Substitutions in a nanobody against a transposase IS200-like protein

The target was a bacterial transposase IS200-like domain-containing protein, possibly just one domain of it: MRIQHLNHSTYQHQYHIVWGTRGRRKILQSYVLPELKKSLHNTCKKYPTLWIDTVNTDQDHVHLQMGIPPNITVADAVQKLKACSSFALQKRFKFIREIYLEKDGIWSVGYFSSTIGLNETQLRKYIQWQGKRDKPRQFKLF

The binder was a nanobody, which started as: QVQLQESGGGLVQPGGSLRLSCAASGTDRPLEDPGWYRQAPGKERELVASIDDEGHIWYAESVEGRFTISRDNVKNTLYLQMNSLKPEDTAMYYCRDFDTESWGQGTQVTVSS

Predicted structure:
Amino acid sequence: MRIQHLNHSTYQHQYHIVWGTRGRRKILQSYVLPELKKSLHNTCKKYPTLWIDTVNTDQDHVHLQMGIPPNITVADAVQKLKACSSFALQKRFKFIREIYLEKDGIWSVGYFSSTIGLNETQLRKYIQWQGKRDKPRQFKLF
Amino acid sequence: QVQLQESGGGLVQPGGSLRLSCAASGTDRPLEDPGWYRQAPGKERELVASIDDEGHIWYAESVEGRFTISRDNVKNTLYLQMNSLKPEDTAMYYCRDFDTESWGQGTQVTVSS
């Protein structure tokens, strides 16, 4: 998580965002994860007001904790992240192209998002700890 | 051009095992990112298992835990060990290097209940 230390007038919202692979295909193998993380961070280089704090996965979904500035919608940020990562993974991993026949994206339509309140450091550590031991649980809006 | 020949299919009862082999000829180089595919009557071919040059393996969910892909680069041969076979595994099985343009004859696997 990145907190902007501007004067007292500005905060970035921290979002938990979850989306899955098209058809729930289990393409996010452990050896795919480095390229996925690289592609998501490269998206943030192209759109530098976006900032990723954590990436957790299981074999068929992605869970991000990230900052999105108020002038960019969550939907728009997700669209950019999905487009860049789909291209990168299909370029790097031939089995992914074979599964999706090099057509359309690799991600399911839509996403789930929520925000978190105070104590973001403890929540971030807890999310990272869960990613090491268990599948992340799907977050729900309150 | 790489030539691929599948073997090892047959008729087996549910719960049985088969080992498929795929011999490559026409090249001294190891197969590049090869995989096993299957096609049941009236269905499209699907990728069942793959193994890349770094040893990364992927399995379709329907066979994970039951099938094991392996390769022998000295013999230039790809294998599929198929355990705990089910009637839905009945199909013609093909091996292919991802760059190969044509399909071979395949080897039939039939699991009759």

The site combined a loop around the target's K26 and Q29 with helical residues, including Y31, R92, K94, F95, E98 and I99. Numbering runs sequentially along each chain, without an antibody scheme. All structures and binding effects here were computed rather than measured, and may be mistaken. Each trial was built on, and compared with, the best design so far, the baseline.

Trial 1 was E32M/E54D. The binder's E32, in CDR1, had only grazed the target's K94, while E54, in CDR2, had formed a salt bridge with the target's R92. Predicted binding strength shrank sharply, and the model could not place the variant reliably. The shorter aspartate may have fallen short of R92, but methionine also removed a negative charge near K94, so neither could be blamed alone.

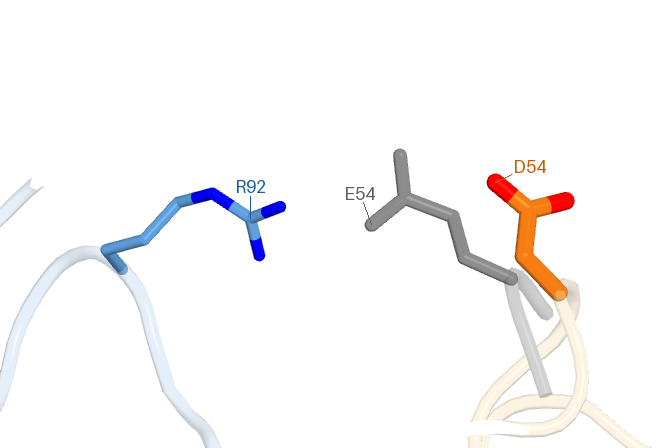
E54D beside the target's R92, with the variant laid onto the earlier pose, the old side chain gray, the new one orange and the target's residues blue. Dashes in these pictures mark polar contacts in a single prediction; the discussion ignores those that don't recur across predictions.

Trial 2 was D33N, in CDR1, where the aspartate had rested against the target's K94 and made a salt bridge with it. The binder's modelled hold loosened greatly, and no convincing pose emerged. Asparagine is similar in size but neutral, which suggested that this design depended on the charge pair.

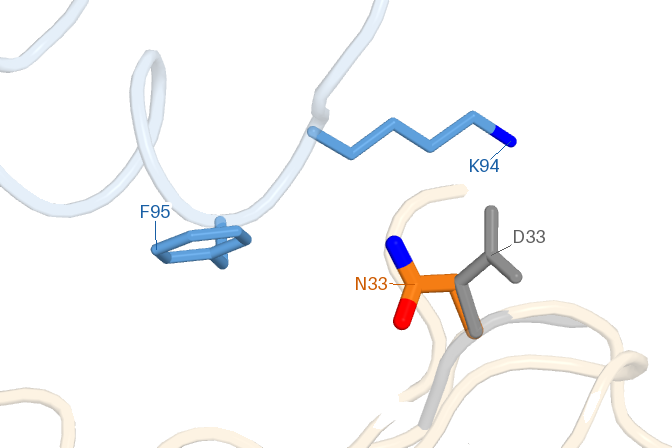
D33N near the target's K94 and F95, with the variant laid onto the earlier pose.

Trial 3 was G55D, at a CDR2 glycine with no lasting target contact. It roughly matched the baseline in the prediction and was not kept. The aspartate found no steady partner either, so its charge probably had little to act on.

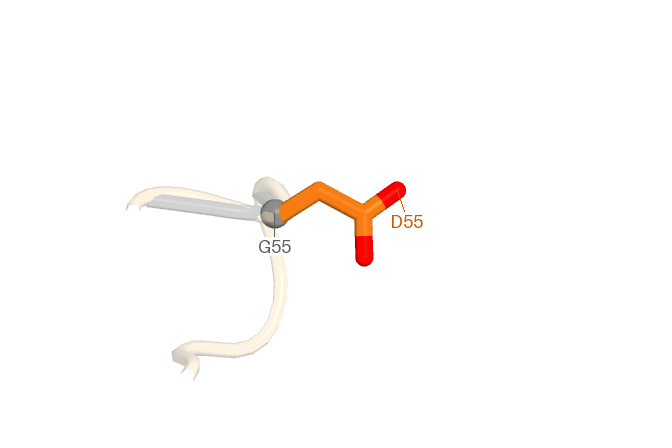
G55D, with no target residue close enough to draw.

Trial 4, D33S/E54L, replaced the acids that had paired with the target's K94 and R92. The variant looked like neither a better nor a worse binder in the model, and was set aside. Its pose, however, was different. S33 lay against the target's K46 and Y47 and hydrogen-bonded to the backbone of K46, while L54 met the target's D76. The tie therefore did not show that the salt bridges were dispensable at the original site.

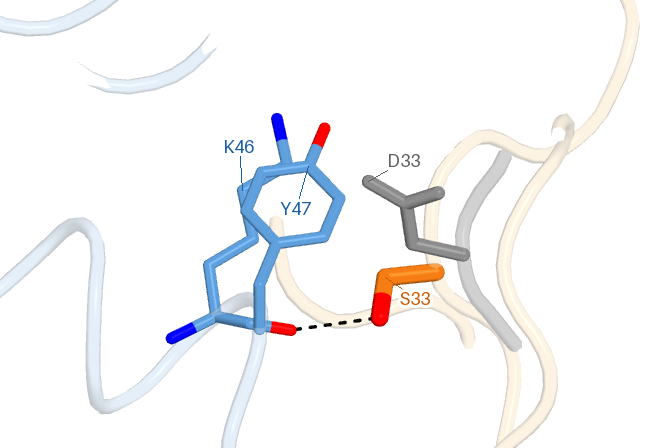
D33S by the target's K46 and Y47, with the old binder laid onto the new pose.

Trial 5 was H56Y, in CDR2, where histidine had lain against the target's Y31. On this prediction, binding would be much weaker. The variant had no dependable pose. Tyrosine kept an aromatic ring, but its greater length may have fitted poorly beside Y31.

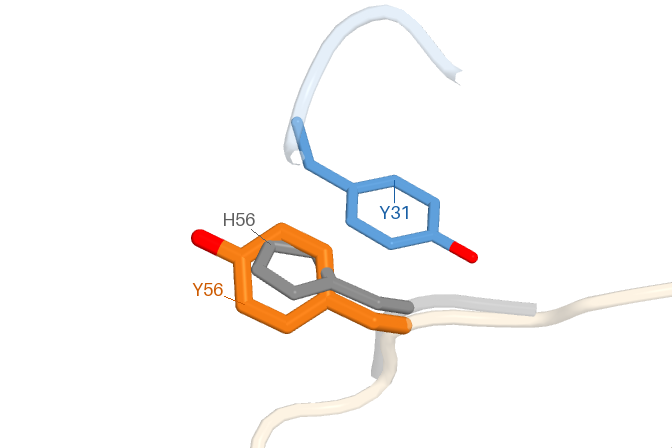
H56Y beside the target's Y31, with the variant laid onto the earlier pose.

Trial 6 was S50Y/F98D. The binder's S50, in CDR2, had just brushed the target's F95, and F98, in CDR3, had covered the target's K94, F95 and E98. The pair seemed to matter little for predicted binding, and the baseline stayed. Y50 now packed against K94 and F95, while D98 touched K94 and formed a salt bridge with it. The new ring and charge pair may have made up for the lost phenylalanine.

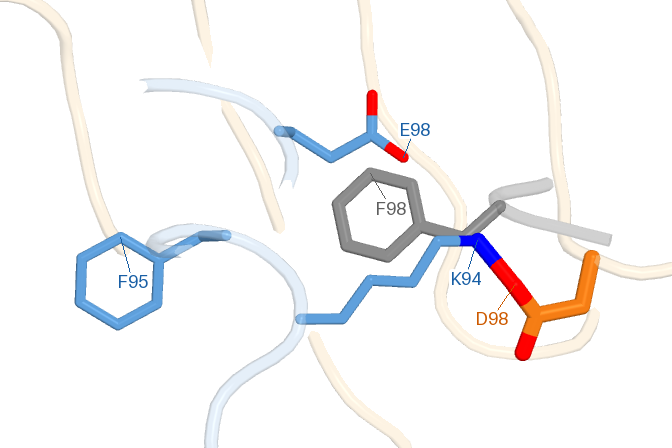
F98D with the target's K94, F95 and E98.

Trial 7, F98W, enlarged that same ring over the target's K94, F95 and E98. Computed binding strength fell steeply. Tryptophan still met K94 and reached the target's R97, but lost F95 and E98. The bulkier ring apparently could not settle where phenylalanine had.

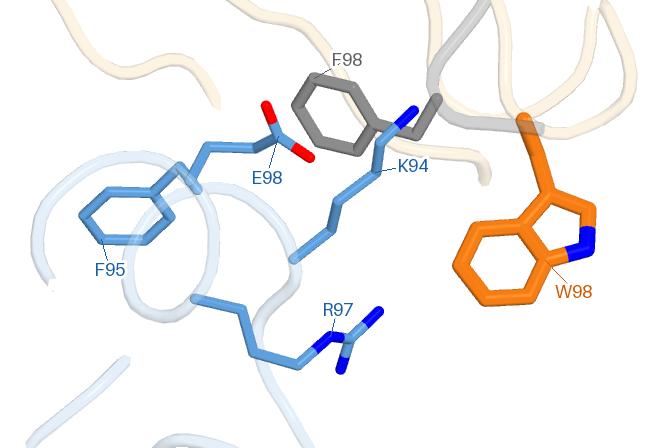
F98W among the target's K94, F95, R97 and E98.

Trial 8 was E32N, at the glutamate on the fringe of the target's K94. The predicted grip became far looser. Asparagine touched K94 just as faintly, so the contacts did not explain the drop. Both substitutions tried here removed a negative charge, which may have mattered near the lysine.

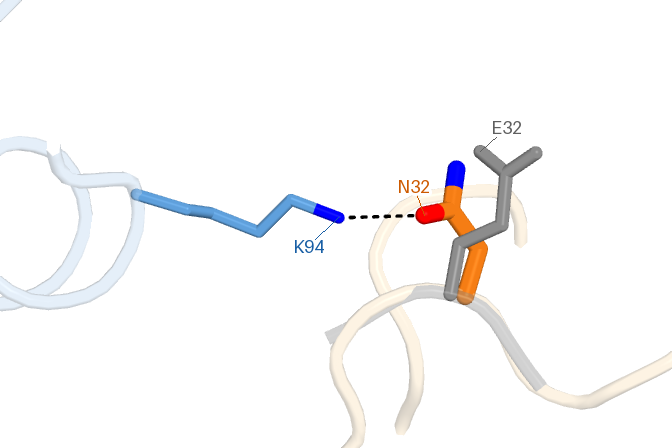
E32N near the target's K94, with the old binder laid onto the new pose.

Trial 9 was E54D/F98N, changing the partner of the target's R92 and the ring over its K94, F95 and E98. It badly underperformed the baseline in the computation, and yielded no trustworthy pose. A shorter reach toward R92, the loss of aromatic packing, or both could have been responsible.

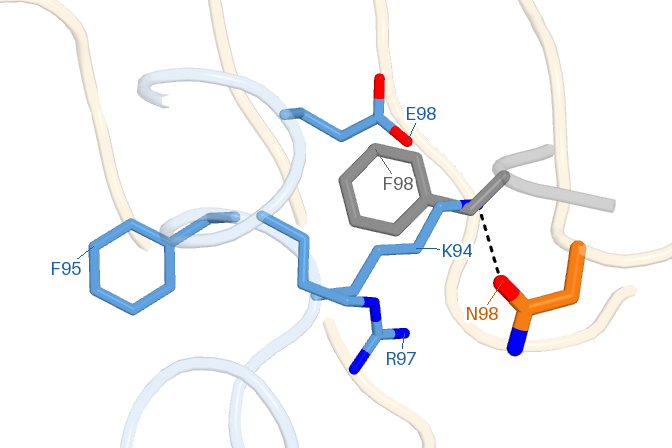
F98N with the target's K94, F95, R97 and E98.

Trial 10, H56V, returned to the histidine against the target's Y31. The variant looked like a far worse binder to the model, which could not settle on a pose. Since both a larger ring and a small branched side chain fared poorly, histidine's particular shape or polarity probably suited this spot.

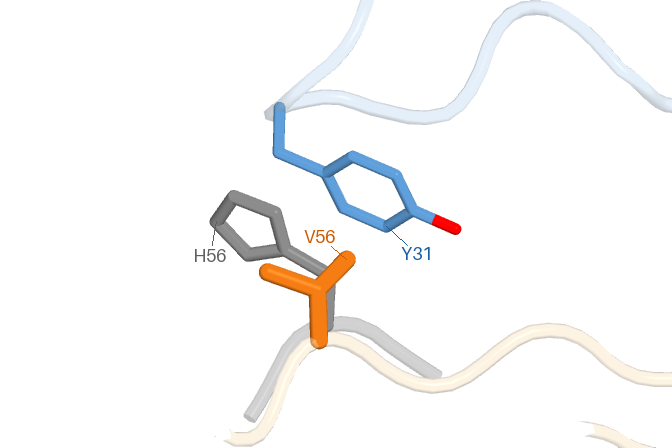
H56V beside the target's Y31, with the variant laid onto the earlier pose.

Trial 11 was P30V, at a CDR1 proline that made no consistent contact with the target. On this prediction, binding would be stronger, and the variant became the baseline. Valine made no steady contact either, and the binder's E61 stopped packing against the target's K26. The contacts did not account for the gain, though removing proline's backbone constraint may have let the loop sit more favorably.

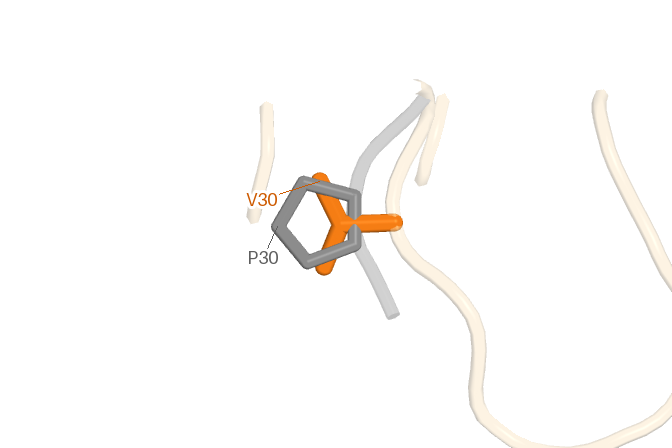
P30V, with the old binder laid onto the new pose and no target residue close enough to draw.

Trial 12 tried D33N again, now with V30 in place. The aspartate had still been packed against the target's K94 and salt-bridged to it. The substitution seemed to hurt predicted binding severely, and again left no reliable pose. This baseline apparently needed the charge too.

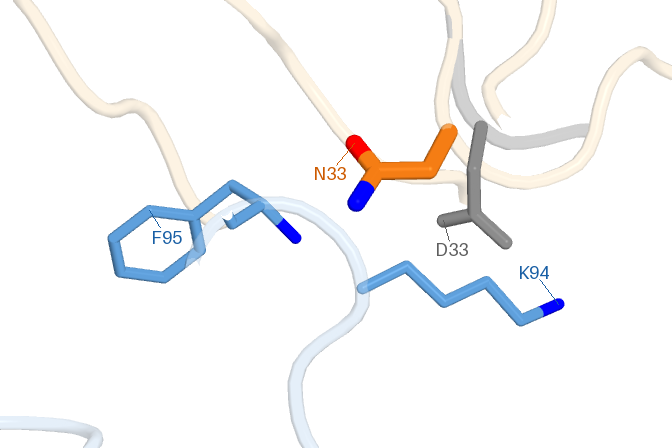
D33N near the target's K94 and F95, with the variant laid onto the earlier pose.

Trial 13 was W58Y/F98S. The binder's W58, in CDR2, had touched the target's R25, Q29, F95 and I99 and hydrogen-bonded to the backbone of its K26. F98 had covered the target's K94, F95 and E98. The expected strength of binding dropped greatly, and the pose was unresolved. Shrinking both side chains probably removed too much packing around F95, although their shares could not be separated.

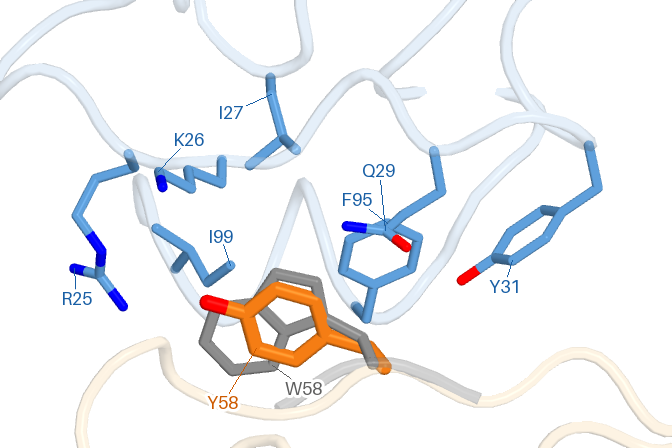
W58Y with the target's R25, K26, I27, Q29, Y31, F95 and I99.

Trial 14 was P34R, at another CDR1 proline without a steady target contact. The modelled hold tightened, and P30V/P34R became the baseline. Arginine found no lasting partner, but contacts changed elsewhere. The binder's E61 regained its packing against the target's K26, and its R96 now packed against the target's E98. Meanwhile the binder's D33 and D99 stopped packing against K94, and its F98 left F95. The benefit was probably indirect, perhaps through a change in loop shape.

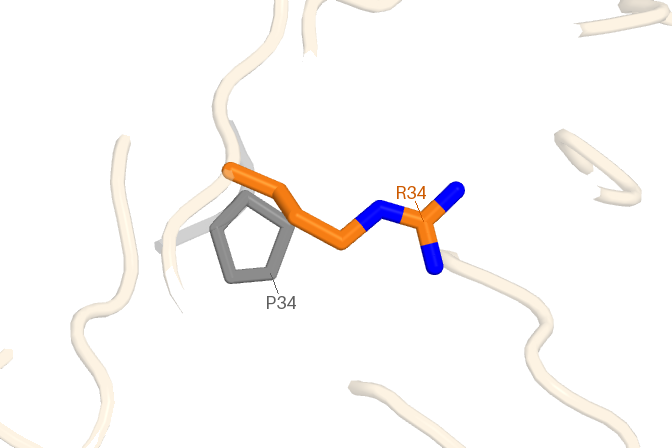
P34R, with no target residue close enough to draw.

Trial 15 was D33N/E101K. By now the binder's D33 held the target's K94 through a salt bridge alone, and its E101, in CDR3, had no regular contact. The pair outperformed the baseline in the prediction and was carried forward. N33 packed against K94, K101 made no steady contact, and the binder's R96 lost its packing against the target's E98. D33N alone had twice fared very poorly, so P34R, E101K or both may have changed what position 33 needed. Neither new substitution could be credited separately.

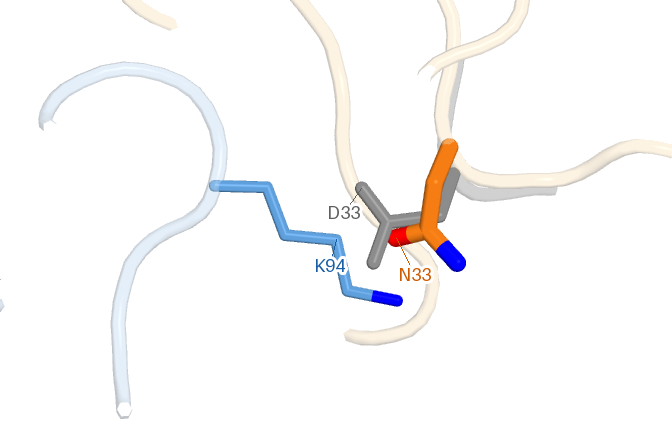
D33N beside the target's K94.

Trial 16 was W58L. The tryptophan had lain against the target's Q29, F95 and I99, with a hydrogen bond to the backbone of K26. The variant looked like a much worse binder in the model and was dropped. Leucine kept Q29 and F95 but lost I99 and the hydrogen bond, and the pose shifted. The binder's Y37 lost its hydrogen bond to the target's E98 and met the target's L101, while the binder's L47 left F95 and its F98 returned there. Tryptophan's broad ring and NH donor probably anchored the pose in a way leucine could not.

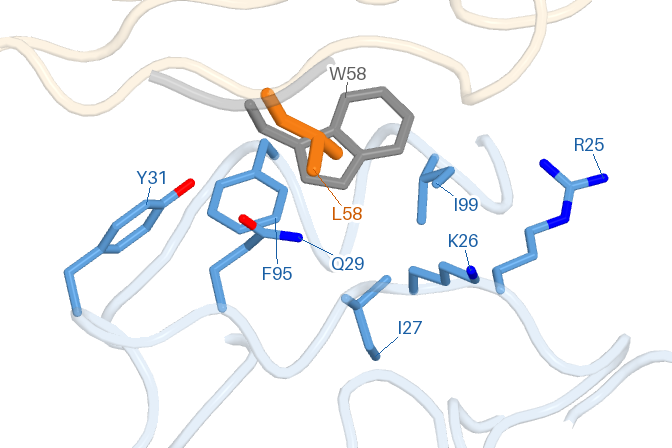
W58L with the target's R25, K26, I27, Q29, Y31, F95 and I99.

The best design overall was P30V/D33N/P34R/E101K, from trial 15. It was predicted to bind far better than the start, with a confidently modelled interface, and its sequence was: QVQLQESGGGLVQPGGSLRLSCAASGTDRVLENRGWYRQAPGKERELVASIDDEGHIWYAESVEGRFTISRDNVKNTLYLQMNSLKPEDTAMYYCRDFDTKSWGQGTQVTVSS

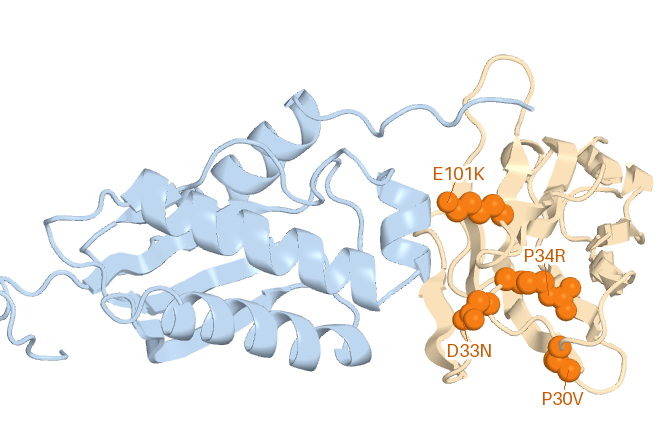
The whole final complex, with the target pale blue, the binder pale orange and the side chains that differ from the start as orange spheres.

The predictions favored a nonpolar core over the target's F95 and I99, supplied by the binder's L47 and W58, with the tryptophan also bonding to the backbone of K26. At the target's Y31, they favored histidine at binder position 56, beside a backbone hydrogen bond from I57. Around that core, the binder's E54 paired with the target's R92, its D99 with K94, and its R96 with E98, which also took hydrogen bonds from the binder's Y37. The binder's N33 and F98 packed against K94, and its E61 and E44 touched the target's K26 and Q138.

The predictions argued against leucine at binder position 58, tyrosine or valine at 56, tryptophan at 98 and asparagine at 32. Shortening E54 was suspect, though never tested alone. Position 33 tolerated a neutral residue at this site only alongside other changes, in a design where D99 supplied an acid for K94. Otherwise, the predictions favored keeping the core intact and replacing the CDR1 prolines with V30 and R34, neither of which steadily touched the target.